The target is a probable molybdenum cofactor guanylyltransferase from Bacillaceae.

Target sequence: MKKFYLEDCSVRATMMKKVKGSFYMNKSKITGILLAGGESRRFGSPKAFAKLHHKFFYEYAVEALKGNVRKLVIVSHPALVEQFQNQTSVEVIQDLPEYKGNGPLAGMFTAMQKEPSDWYVVLPCDTPFVTDELVKQLITYTNDQNIDAIVPVINDRQQPLIAVYHGRVAMRIEELLNVQQFKMSHLLDACSVKFVTNQELHLQGMEFENINDKTEYQKLL

Starting minibinder: MSLTGRTVEERAEARVAEYESEGDLEKLEEWADVLRVMMAAARDRGNDERYEVLESLLERARARLAQ

Predicted starting complex, target first:
């Protein structure tokens, strides 16, 4: 038995004998999934490549994930794959053919099949205010092997696309996709979920804000 | 679950009852599909009590759908 398993894994996951090394060793089993497959009808253009303060929206999500995960994949709309591949070295994938166009569950399942891991951090590309510290806070709950998901609840709204999932949920996702049930709420119904509330998170205020249309976007410029 | 004060079983039953009372057979059929996934999850976790409650709800939903 390795030494750090002699004590509660949750305590060890935040600290190891090598200063910050414990986080990096534990994150070696964590993959980041950036979901960039959504439609942008109200925004009028691909949100992933809109800019805020000289960075693309997707770059903010990559920054939030990069230091917290061992591997990162972008699940892209087919029309954006080439543009991502020209802009970043992060691996870019599309939905599996049999689940194409079936929302975030399809993208998550595809990433889980491509990159097997113990845990997955999921982010969309339309929440540029999510920080690496928020992601780190959510990851601290992965020490509990009895839960399938860590999902924030902010102002009484569940945030299943800014969340952490155990790899075992891939089976539930596949089962839902096969019966054509695509709602994230149905995935959570089939999972043991740790909901993380405002009181448990150390929020600055805007981390969960998304940018859905050009009017909201212009207000930030 | 715990944020609403209702168990998984209680919420699942409430959905069945809601769709039955509304006569919404399309949503009841959708919910029956979700109940099957929830039952598979309960079995995989060894939660026999939850499995049996969900199975009873599924049988109830299917009986209504078969009318």

All structures and binding changes described here are computed predictions, not measurements.

Round 1 makes E30L and R36Q in helix 2 of the starting binder, the first parent. Glu30 only grazes target Gln181, and Arg36 only grazes target Val179. Computed binding falls sharply, and the parent is kept. The variant has no reliable placement on the target, a result that such marginal contacts do not explain.

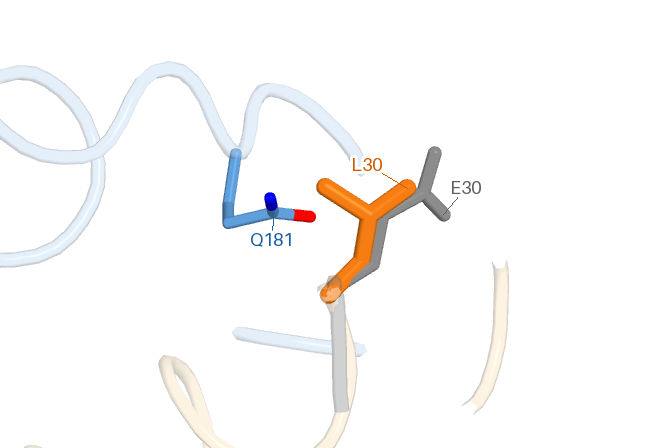
E30L beside target Gln181, with the old side chain in gray, the new one in orange and the target in blue. Throughout, dashed lines are the polar contacts of just the one model drawn; the text goes by what most predictions agree on, which may be fewer bonds.

Round 2 pairs T4R, at a loop position without a steady partner, with R45K in helix 2, where Arg45 forms a salt bridge to target Asp148. The result is a predicted gain, and both substitutions enter the parent. Lys45 keeps the bridge and lies near the like charge of target Arg168, while Arg4 makes no lasting contact. Neither substitution can be credited alone, and the contacts offer no clear reason for the gain.

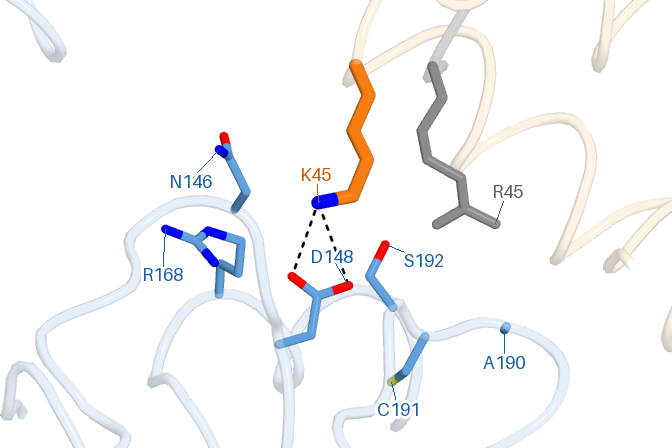
R45K among target Asn146, Asp148, Arg168 and Ser192.

Round 3 combines D33F and K45N. Asp33 rests against target Val179, and Lys45 pairs with target Asp148. A large predicted loss follows. Phe33 still meets Val179, but Asn45 merely brushes target Ser192. The likely cost is the salt bridge, which a short, neutral amide cannot supply, although Phe33 may contribute.

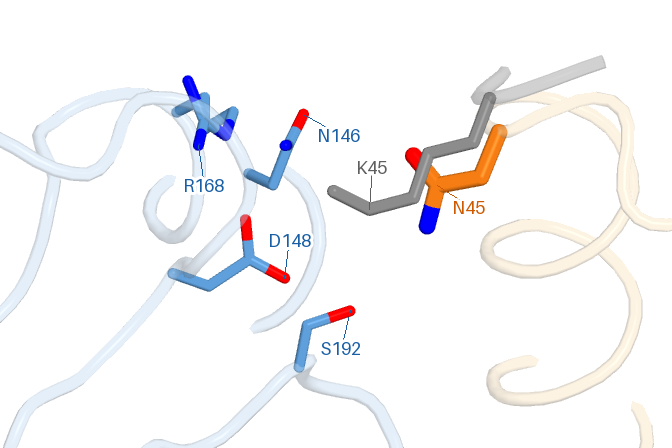
K45N with target Asn146, Asp148, Arg168 and Ser192.

Round 4 tests M38A, at a helix 2 methionine lying against target Asp189 and Ala190. Computed binding drops steeply, and no dependable pose remains. In this parent, the long, flexible side chain seems to provide packing that a methyl group cannot replace.

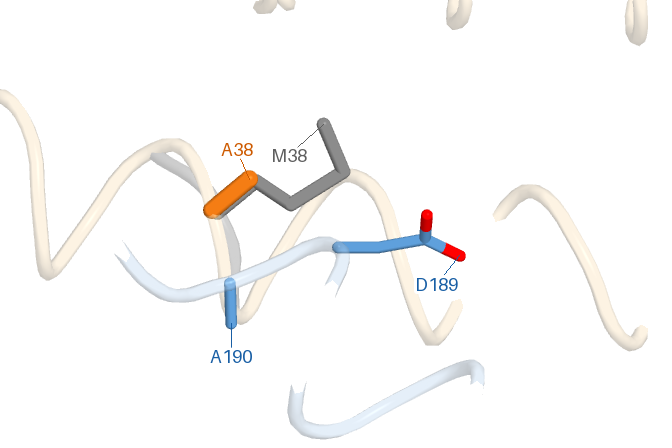
M38A laid onto the parent's pose, beside target Asp189 and Ala190.

Round 5 turns to helix 1 with R11W, where Arg11 forms a salt bridge to target Asp189. The predicted loss is large, and the binder's position becomes uncertain. Tryptophan removes the positive charge and puts a rigid ring beside a carboxylate, either of which could be responsible.

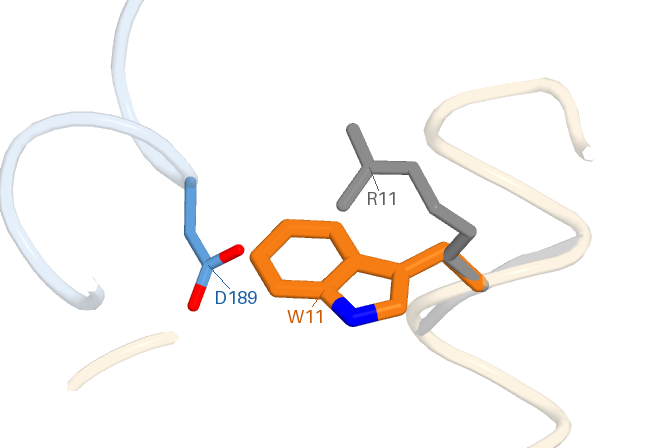
R11W overlaid on the parent's pose, near target Asp189.

Round 6 introduces R11Y, E30F and A41I. In the parent, Arg11 pairs with target Asp189, Glu30 touches target Gln181, and Ala41 sits against target Arg172. Computed binding goes down, so the parent stands. The variant adopts a different pose, with Tyr11 on target Gln204, Phe30 against target Leu52, His53 and Tyr60, and Ile41 on target Glu209, Asn210 and Ile211. The more hydrophobic face may favor another patch without making up for the contacts it leaves.

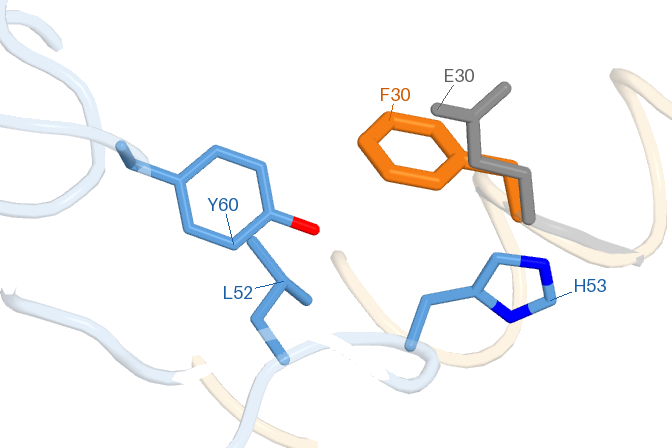
E30F near target Leu52, His53 and Tyr60, with the parent laid onto the variant's pose.

Round 7 makes V34A, R43Y and K45M along helix 2. Val34 leans on target His186, Arg43 has no regular partner, and Lys45 bridges to target Asp148. This brings a large predicted loss, with no well-defined complex. Alanine offers less packing surface and methionine has no charge, so both are plausible causes, but the three effects cannot be separated.

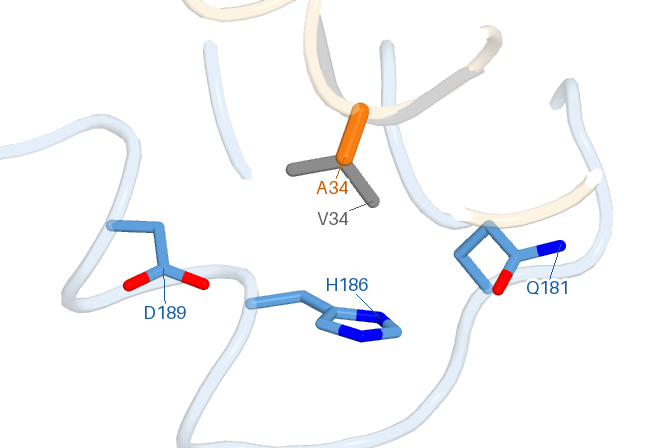
V34A on the parent's pose, with target Gln181, His186 and Asp189.

Round 8 tries A41Y, at the alanine that contacts target Arg172. Computed binding goes far down, and the variant cannot be placed reliably. Helix 2 probably passes too close to the target here to accommodate an aromatic ring.

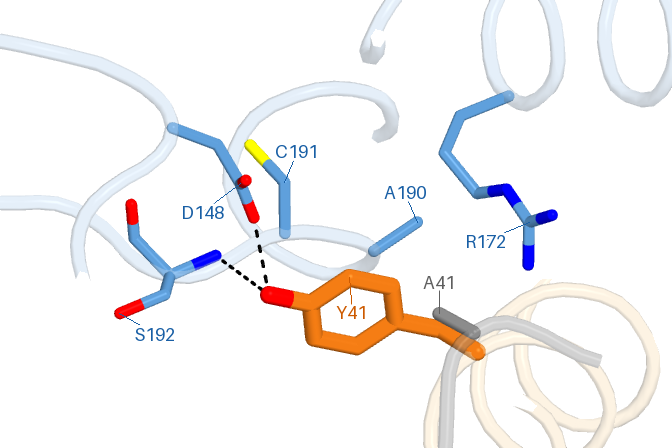
A41Y among target Asp148, Arg172, Ala190, Cys191 and Ser192.

Round 9 combines A14L, M38A and K45R. Ala14 in helix 1 has no steady target contact, Met38 covers target Asp189 and Ala190, and Lys45 pairs with target Asp148. Computed binding goes up, and all three are carried forward. The pose shifts: Ala38 touches Ala190, and Arg45 keeps the salt bridge, hydrogen-bonds to the backbone of target Gln145 and lies against target Arg168 despite their like charges. Leu14 finds no partner.

Elsewhere, binder Val8 now meets target Cys191 and Ser192, binder Arg11 bonds to the backbone of target Leu188, and binder Ala40 loses its backbone hydrogen bond to target Arg172. M38A, costly alone, is thus tolerated in this company, perhaps because the shifted pose brings other contacts into reach.

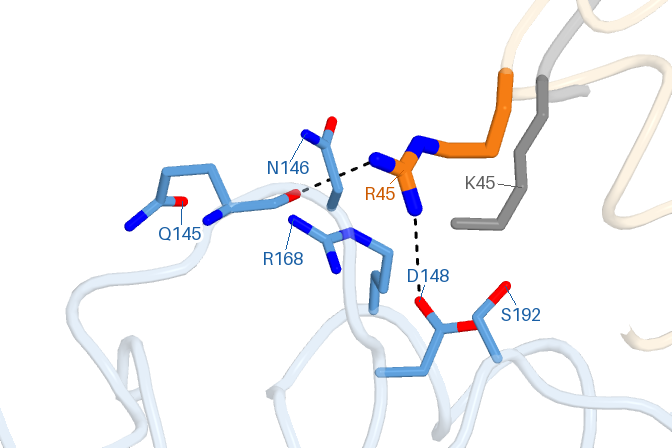
K45R with target Gln145, Asn146, Asp148, Arg168 and Ser192.

Round 10 makes A38N, where Ala38 faces target Ala190. The outcome is a large predicted loss, with no settled pose. A polar amide in this close contact may be buried without hydrogen-bond partners, a penalty that neither methionine nor alanine would pay.

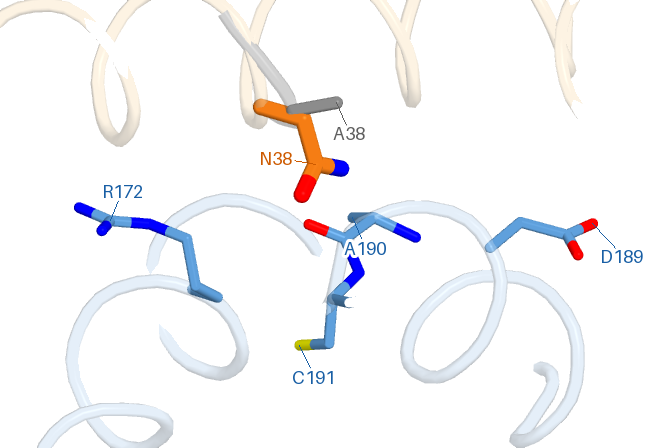
A38N laid onto the parent's pose, among target Arg172, Asp189, Ala190 and Cys191.

Round 11 tests W31Y in helix 2, where Trp31 lies against target Asp189. It gives a predicted gain and becomes the parent. Tyr31 preserves the packing and adds a hydrogen bond to Asp189, a likely source of the gain, since a phenolic hydroxyl is a good donor to carboxylate. Binder Lys27 also ceases to sit near the like charge of target Lys183, while binder Val34 loses contact with Asp189.

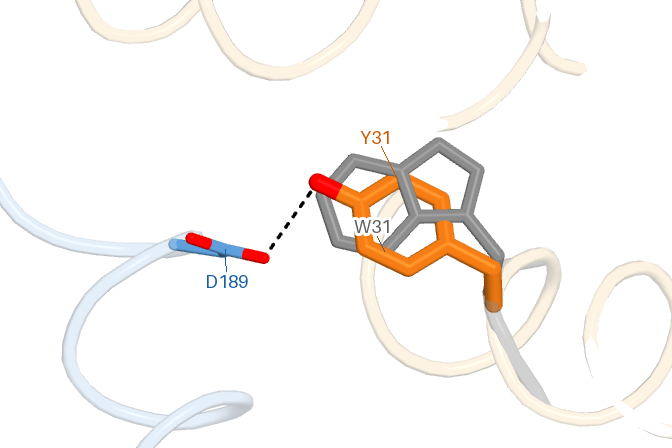
W31Y beside target Asp189.

Round 12 pairs R11V with E30L. Arg11 now hydrogen-bonds to the backbone of target Leu188 and Cys191, and Glu30 forms a salt bridge with target Lys183. Computed binding falls a long way, leaving no trustworthy pose. Neither aliphatic replacement can make those polar contacts, though the share of each in the loss is unknown.

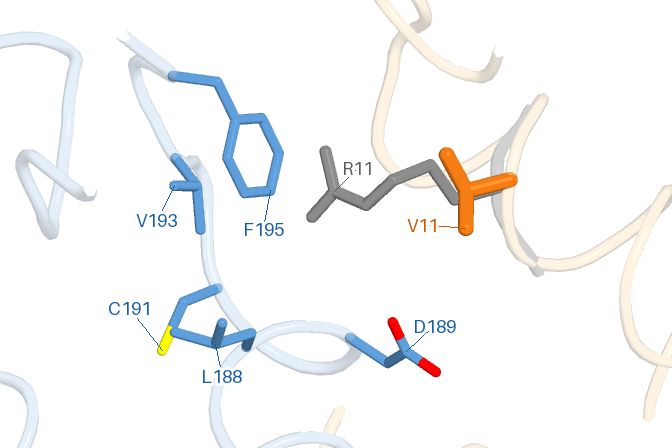
R11V on the parent's pose, near target Leu188, Asp189, Cys191, Val193 and Phe195.

Round 13 introduces R45F, at the arginine that engages target Gln145, Asp148 and Arg168. A large predicted loss results. Phe45 retains only the packing against Arg168. Binder Arg11 and Val34 pick up contacts with target Phe195 and Asp189 respectively, and binder Val8 leaves target Cys191. The salt bridge and backbone hydrogen bond appear to be worth more than relief from the neighboring positive charge.

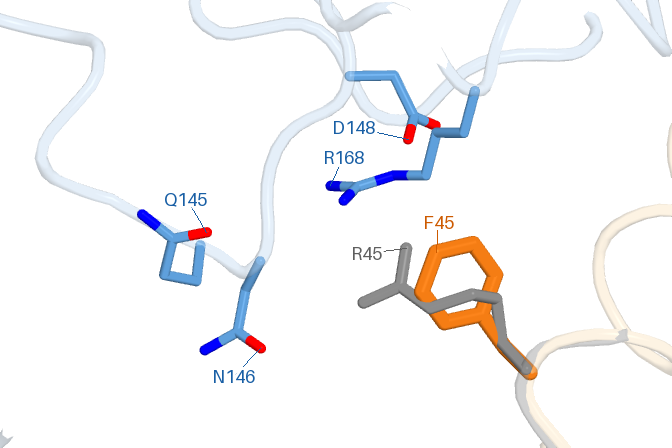
R45F with target Gln145, Asn146, Asp148 and Arg168.

Round 14 makes R4F, R11Y and V34T. In this parent, Arg4 has a salt bridge to target Glu200, Arg11 holds the target backbone at Leu188 and Cys191, and Val34 touches target His186. Computed binding drops sharply, and the pose is unresolved. Removing both arginines' polar contacts is a plausible cause, though threonine also brings a hydroxyl into a packing site.

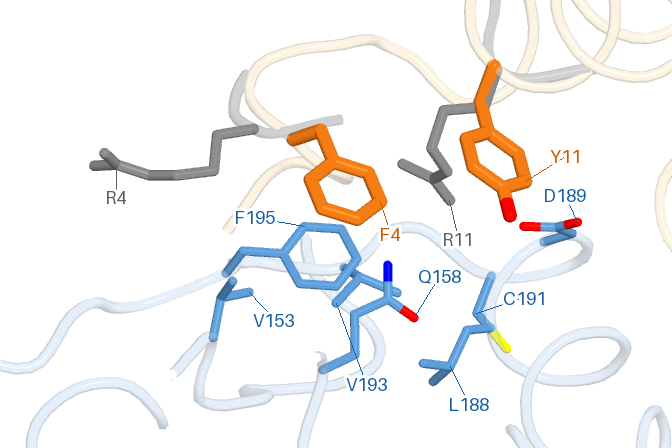
R4F and R11Y overlaid on the parent's pose, with target Gln158, Leu188, Asp189, Cys191 and Phe195.

Round 15 tries V37S, at a helix 2 valine nestled among target Arg172, Glu175, Leu176 and Ala190. The predicted loss is large, and no convincing pose emerges. Serine is probably too small and polar for a site lined by leucine, alanine and the carbon stems of charged side chains.

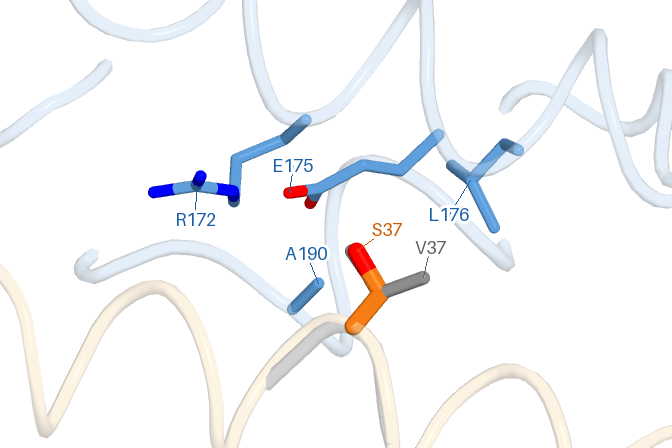
V37S on the parent's pose, among target Arg172, Glu175, Leu176 and Ala190.

The best design is the parent established in round 11, a large predicted gain over the start. It carries T4R, A14L, W31Y and M38A, with position 45 restored to arginine.

Final sequence: MSLRGRTVEERAELRVAEYESEGDLEKLEEYADVLRVAMAAARDRGNDERYEVLESLLERARARLAQ

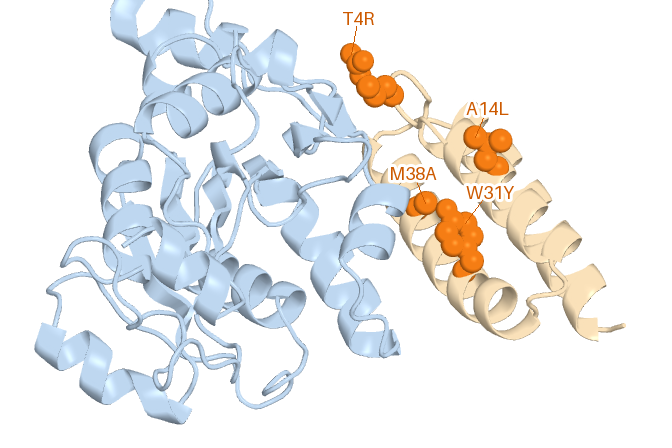
The final complex, with the target in pale blue, the binder in pale orange and the side chains that differ from the start as orange spheres.

Against this target, the predictions favor a binder whose helix 2 presents a compact, nonpolar center: Val34 on target His186, Val37 beside target Leu176, Ala38 on target Ala190 and Ala41 against target Arg172. Alanine at 38 is supported only in the shifted pose that comes with Leu14 and Arg45.

Around that center, they favor matched polar groups. The clearest cases are binder Arg45 for target Asp148 and the Gln145 backbone, binder Tyr31 for target Asp189, and binder Arg11 for the target backbone at Leu188 and Cys191. Binder Arg4, Arg15, Glu30 and Asp44 add modelled salt bridges to target Glu200, Asp189, Lys183 and Arg172 respectively, though none is tested alone. The predictions disfavor uncharged replacements at binder positions 11 and 45, polar side chains at 37 and 38, and bulk at 41.